# Side-chain substitutions in a minibinder against a bacterial GIY-YIG protein

The starting design is a helical minibinder of 63 residues that has no well-defined position on its target, a bacterial GIY-YIG domain-containing protein. All structures here are modeled, so every effect on binding is a prediction rather than a measurement.

Target sequence, possibly a single domain of the protein: MKQPAVYILASQRNGTLYIGVTSNLVQRVYQHREILADGFSKQYGVKMLVWFEQHDTMESAIAREKAMKKWHRQWKINLIETQNPEWRDLWDDIIA

Starting binder sequence: SMEELIRKALRIMEIPVEALDNPRYGPELRALLRRNIEALIRGDDERSDRYYPLIEELVERNQ

The two are predicted to dock like this:
């Protein structure tokens, strides 16, 4: 089942941010976590899911993701902290 | 090993391992999976995000 979403990964609180888009949020985040957890490379570490936004279509999600990639870093941080001020890894929330 | 990671990725994506043996798209599937995994290991999230939907699309077209 498709779950169009925009998401943000962070290396740590106030760390490196990556904005992505996916048709299946749980599956994509799970792949990221499981491949890196096997320890083939520790250089980049496991990243946290710190924010996400579900959409009805991939078209809408892609448009949102493209807009957000142009934002100043502080705007991205403000977005995260509005709903996730503690920078919790939201993985447990999306699999519940 | 890369083979172990490819099989793990197939399991996560719910793609049967037998798809790798399909002569029409199996080689392309293996190549895309390898590239996606290499990007993940390098921390190249943008490249990995580019390959992931290509894998999904390939499998959908051939099932």
């Amino acid at each position: 089942m498709k779950q169009p979403a925009v998401y943000i990964l962070a290396s740590q609180r106030n760390g490196t941010l990556y904005i992505g888009v996916t048709s299946n949020l749980v599956q994509r985040v799970y792949q990221h976590r499981e491949i890196l957890a096997d320890g083939f490379s520790k250089q980049y570490g496991v990243k946290m899911l710190v924010w996400f936004e579900q959409h009805d279509t991939m078209e809408s999600a892609i448009a949102r993701e493209k807009a957000m990639k142009k934002w100043h870093r502080q705007w991205k941080i403000n977005l995260i902290e509005t709903q996730n001020p503690e920078w919790r890894d939201l993985w447990d929330d999306i699999i519940a | 090993s890369m083979e172990e990671l490819i099989r793990k990725a197939l399991r996560i994506m719910e793609i049967p391992v037998e798809a790798l043996d399909n002569p029409r798209y199996g080689p392309e599937l293996r190549a895309l999976l390898r590239r996606n995994i290499e990007a993940l290991i390098r921390g190249d999230d943008e490249r990995s995000d580019r390959y992931y939907p290509l894998i999904e699309e390939l499998v959908e077209r051939n099932q």

All substitutions are in the binder. Each variant is built from and compared with the current lead, the best design up to that point.

## D45F

Replacing aspartate with phenylalanine in helix 4, D45F, leaves predicted binding essentially unchanged. The aspartate has no reliably assigned partners, whereas the new ring lies against target Y18, H32, L36 and V46. These aromatic and aliphatic neighbors suit phenylalanine, but plausible contacts alone do not make a better design, and the starting sequence remains the current lead.

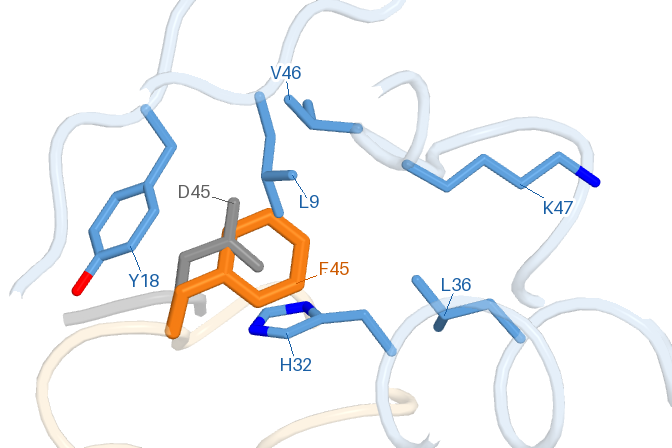
D45F near target Y18, H32, L36 and V46, with the old side chain in gray, the new one in orange and target residues in blue. Throughout, dashed lines are the polar contacts of just the one model drawn; a bond that most other predictions lack is treated as absent in the text.

## D45P

With D45P, predicted binding is weaker. Proline removes the charge, restricts the backbone and lacks an amide hydrogen, any of which might matter in helix 4. The binder's placement is uncertain before and after, so no contact explains the result. Aspartate stays.

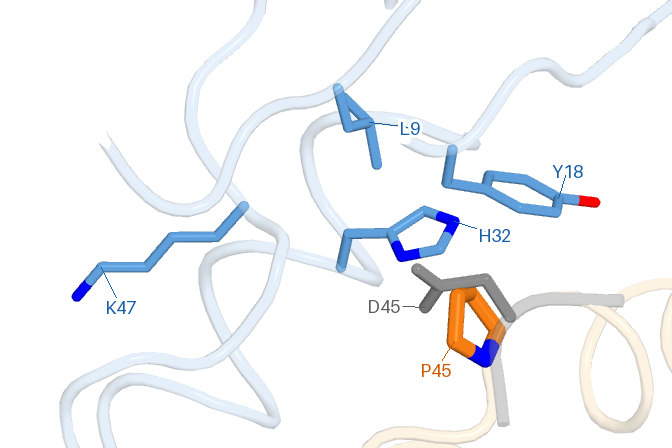
D45P with target Y18, H32 and K47.

## M13I

Predicted affinity decreases with M13I in helix 1, and the substitution is dropped. Isoleucine branches next to the backbone and may fit the helix less comfortably than flexible methionine, although neither design docks clearly enough to compare contacts.

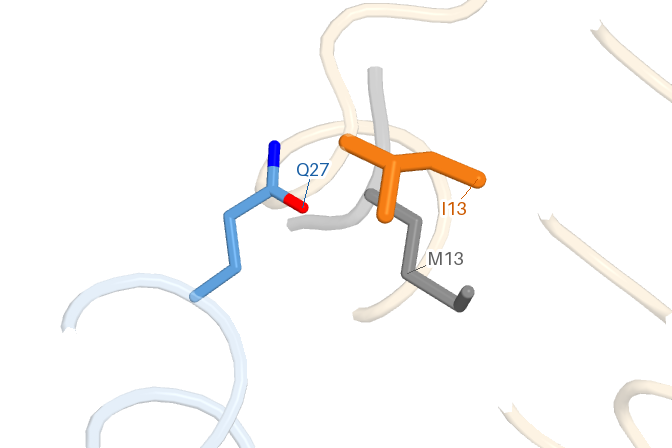
M13I beside target Q27.

## L40F

The helix 3 substitution L40F gives a predicted loss in binding. Both side chains are hydrophobic, so the larger, flatter ring may simply be the wrong shape for the space. The interface remains unresolved, and leucine is retained.

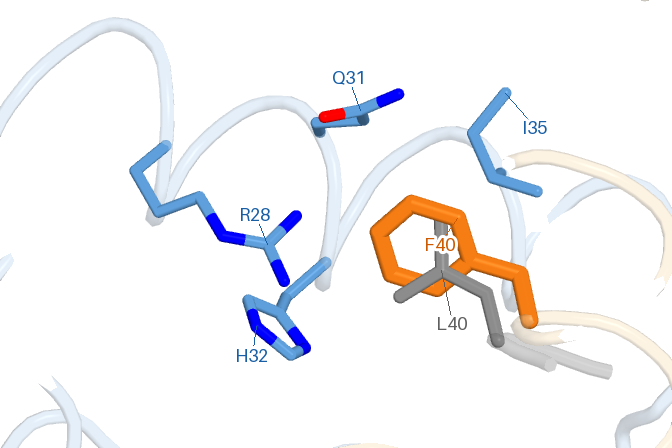
Binder substitution L40F near target R28, Q31, H32 and I35.

## L5T

Predicted binding is about the same after L5T. A smaller, more polar side chain replaces leucine in helix 1, but the binder still finds no settled orientation. The variant is not carried forward.

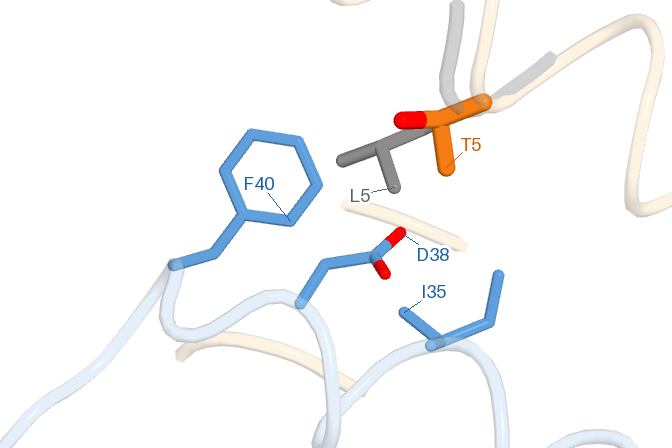
L5T with target I35, D38 and F40.

## L5G, M13R and D49E

Together, L5G, M13R and D49E reduce predicted binding. Helix 1 trades two hydrophobic residues for a flexible glycine and a charged arginine, while an acid in helix 4 grows by one methylene group. There are no dependable contacts to interpret, and the effect cannot be assigned to one substitution. All three are discarded.

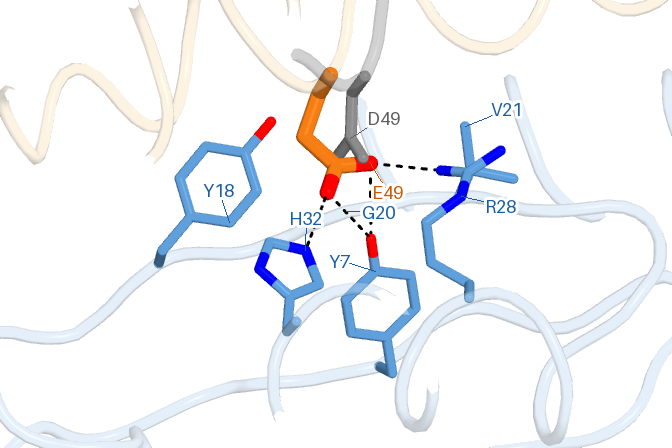
D49E near target Y7, Y18, V21 and R28.

## I37P, D49G and Y52M

The variant combining I37P, D49G and Y52M has weaker predicted binding. Proline may disrupt helix 3 and glycine may loosen helix 4, which also gives up a carboxylate and an aromatic ring. With docking still uncertain, these possibilities cannot be separated, and the current lead stands.

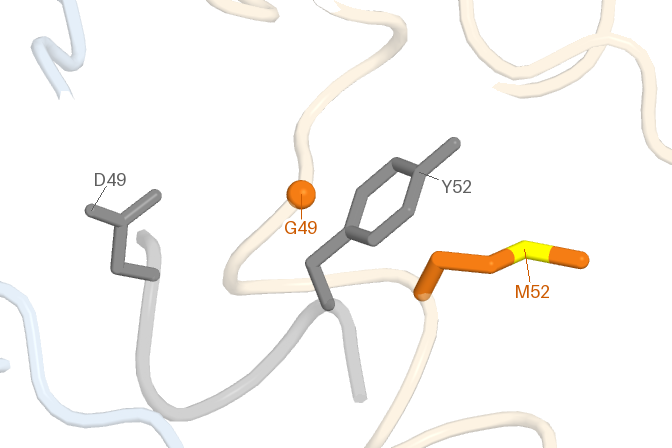
D49G and Y52M, with the old binder superimposed on the new pose and no target residue near enough to draw.

## D45G

Predicted affinity decreases with D45G, which is set aside. Glycine removes the side chain and increases backbone freedom, which could make helix 4 costlier to form. No reliable interface is available to check this idea.

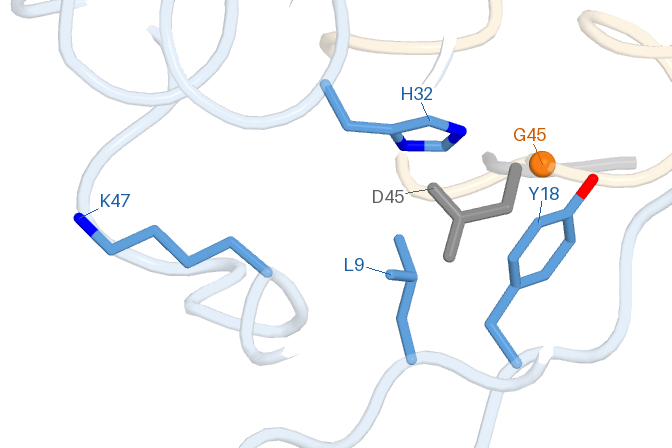
D45G alongside target Y18, H32 and K47.

## D45S

D45S brings a predicted loss in binding, again without a defined docking arrangement. Proline, glycine and serine all fare worse than aspartate here, while phenylalanine is tolerated. One possible reading is that removing the carboxylate carries a cost that only a large packing surface repays. The starting design is still the current lead.

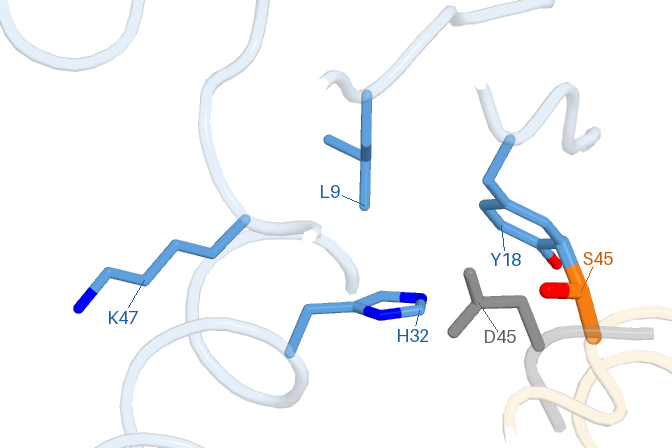
D45S near target Y18, H32 and K47.

## A9T

With A9T in helix 1, predicted binding is much stronger. Whereas the alanine design has no settled placement, threonine rests against target Q31 and hydrogen bonds to it. Its hydroxyl suits the glutamine amide and its methyl adds packing surface, a combination that may help fix the binder against this target helix.

This variant becomes the current lead, and contacts elsewhere can now be read. In helix 4, binder D45 forms a salt bridge with target K47, and binder D49 forms another with target R28.

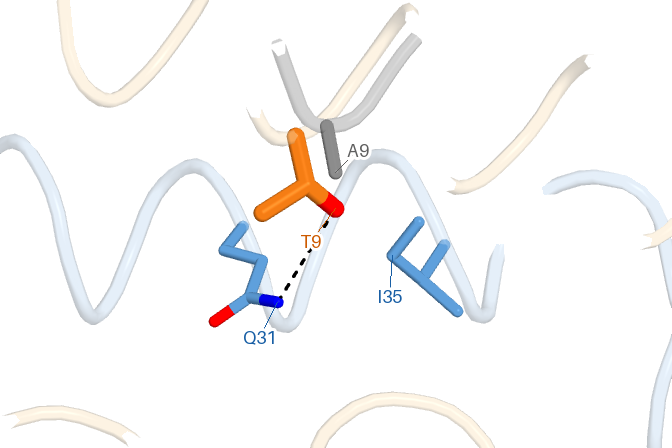
A9T with target Q31 and I35.

## D45F in the A9T background

Added to the current lead, D45F has little or no effect on predicted affinity. Aspartate packs against target Y18 and pairs with target K47. Phenylalanine gives up that salt bridge but touches target Y18, H32, L36 and V46, and its backbone hydrogen bonds to the same Y18. Meanwhile, binder I41 loses its packing and backbone hydrogen bond with target S41. The gains and losses may roughly cancel, and the variant is not adopted.

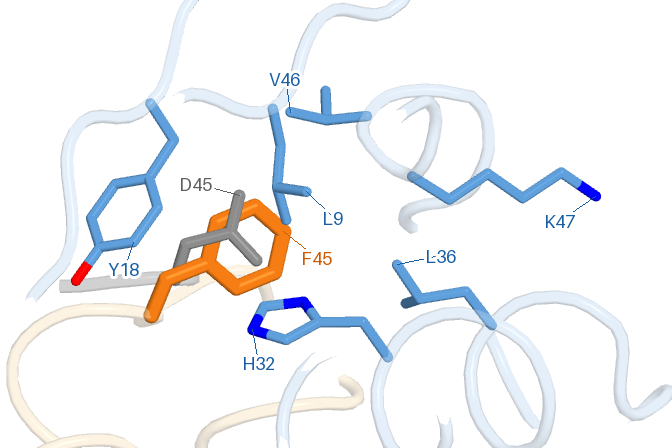
D45F in the A9T background, near target Y18, H32, L36, V46 and K47.

## D49N

Predicted binding is reduced by D49N in helix 4. Besides its salt bridge with target R28, the aspartate hydrogen bonds to target Y7 and Y18 and packs against the latter. Asparagine instead only rests against target G20, and binder I41 no longer packs against target S41.

Because the two side chains are similar in size, the likely difference is the carboxylate, which can accept hydrogen bonds from tyrosine hydroxyls while balancing an arginine's charge. Aspartate is kept.

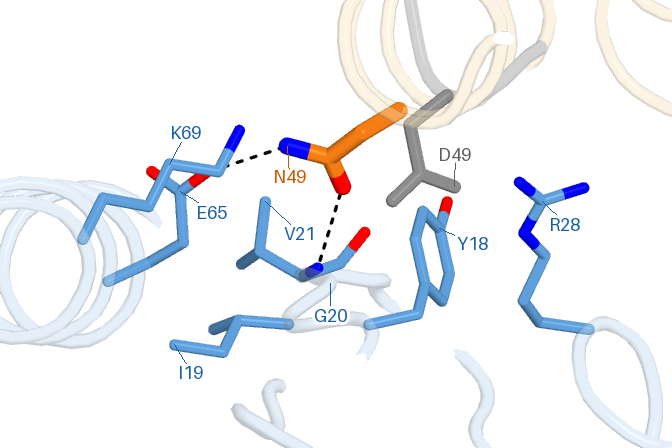
D49N with target Y18, G20, V21 and R28.

## I41L, D45F and P53I

Predicted affinity increases when I41L, D45F and P53I are made together. In helix 3, binder I41 touches target F40 and S41, with a backbone hydrogen bond to the serine, whereas leucine lies against target I35. At binder position 45, phenylalanine replaces the salt bridge with packing against target Y18, H32, L36 and K47, plus a backbone hydrogen bond to that tyrosine. In helix 4, binder P53 has no persistent target contact, but isoleucine reaches target M58.

Elsewhere, packing is lost between binder L5 and target F40, and between binder K8 and target E34. The new hydrophobic contacts may outweigh this, and removing proline may steady helix 4. D45F alone is about neutral, so the others probably contribute, but their shares are unknown. All three join A9T in the current lead.

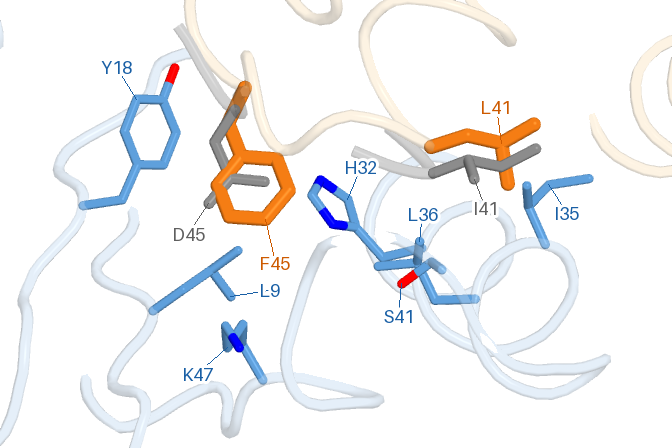
D45F and I41L near target Y18, H32, I35, L36, S41 and K47.

## D49Y

D49Y causes a large predicted loss in binding. The aspartate's hydrogen bonds to target Y7 and Y18 disappear, as does its salt bridge with target R28. Tyrosine instead lies along target V21, T22 and R28 and hydrogen bonds to the backbone of target S23.

The disturbance spreads. Binder T9 loses its hydrogen bond to target Q31, binder L40 leaves target L36, and the backbone hydrogen bond of binder F45 switches from target Y18 to R28. This suggests that the bulky ring shifts the binder as well as dismantling the polar network, which would explain why it costs more than asparagine. The variant is rejected.

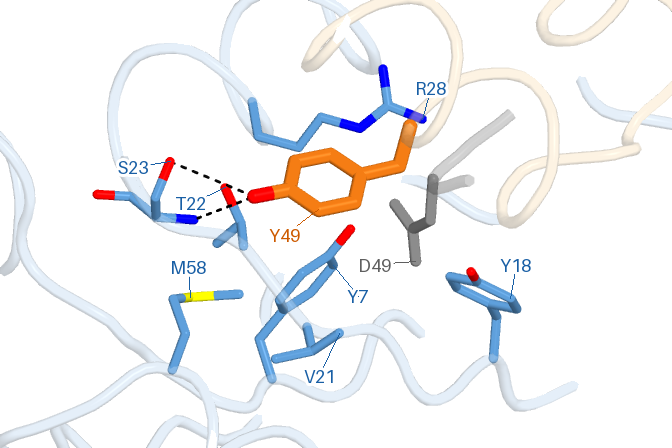
D49Y among target Y7, Y18, V21, T22, S23 and R28.

## E56D

Shortening an acid in helix 4, E56D, improves predicted binding. Glutamate hydrogen bonds to S23 in a target loop. Aspartate keeps that bond, packs against the serine and adds a salt bridge with target K2, while binder D49 gains packing against target Y7. Since the charge is the same, the benefit probably comes from a better-placed, less flexible carboxylate. E56D is carried into the current lead.

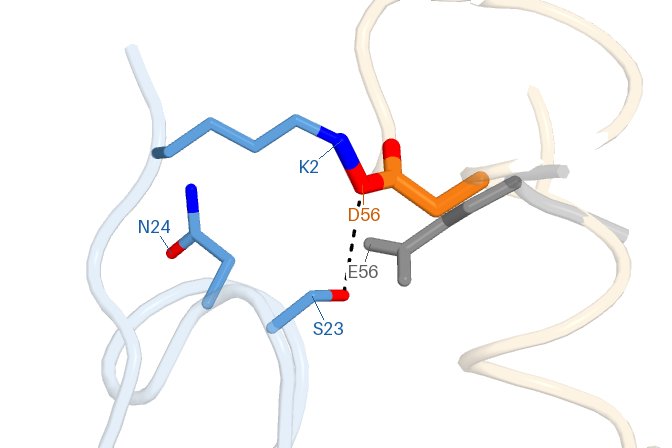
E56D with target K2, S23 and N24.

## P27D

P27D in helix 3 leaves predicted binding effectively unchanged. Neither proline nor aspartate makes a lasting contact with the target. Elsewhere, binder F45 gains packing against target K47, while binder E46 comes close to the similarly charged target E65. These changes may be minor or may offset each other, and the substitution is not kept.

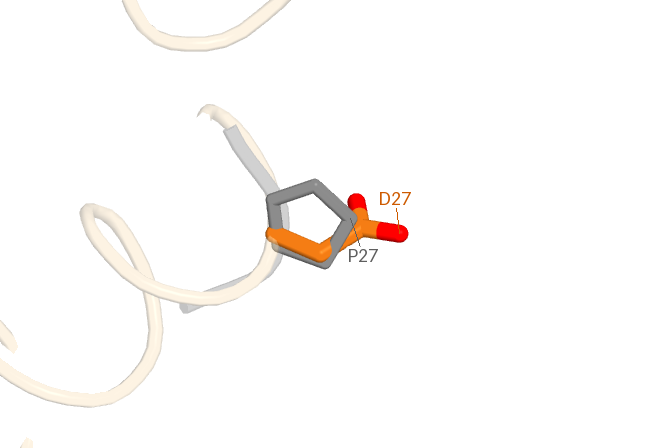
P27D, with no target residue close enough to draw.

## The design carrying A9T, I41L, D45F, P53I and E56D

The best design overall contains these five substitutions. Its predicted binding is much stronger than that of the starting design, and its interface is modeled with confidence.

Final binder sequence: SMEELIRKTLRIMEIPVEALDNPRYGPELRALLRRNIEALLRGDFERSDRYYILIDELVERNQ

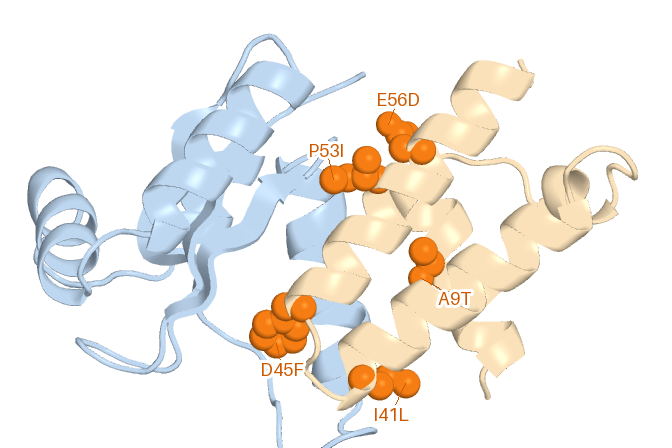
The whole final complex, with the target in pale blue, the binder in pale orange and side chains that differ from the start as orange spheres.

The predictions favor a binder that engages both the target helix around Q31 and the strands bearing Y7 and Y18. On the helical side, binder position 9 calls for a small hydrogen-bonding residue, with threonine joining binder N36 in bonding to target Q31. Binder L5, I12, L40, L41 and Y52 supply packing along the target surface from Q27 to L36, and binder K8 pairs with target E34 and D38.

Toward the strands, the models favor aspartate at binder position 49, where it links target Y7, Y18, R28 and the backbone of V21. Hydrophobic residues at binder positions 41, 45 and 53 are favored as a set: leucine against target I35, phenylalanine against target Y18 and H32, and isoleucine against target V21 and M58. A short acid suits binder position 56, beside target K2 and S23. Binder E46 and E60 add salt bridges to target K69 and K2, respectively, although their individual value is untested.

The predictions argue against a neutral amide and especially a bulky ring at binder position 49. With less structural support, they also disfavor proline, glycine or serine at binder position 45, phenylalanine at 40 and isoleucine at 13.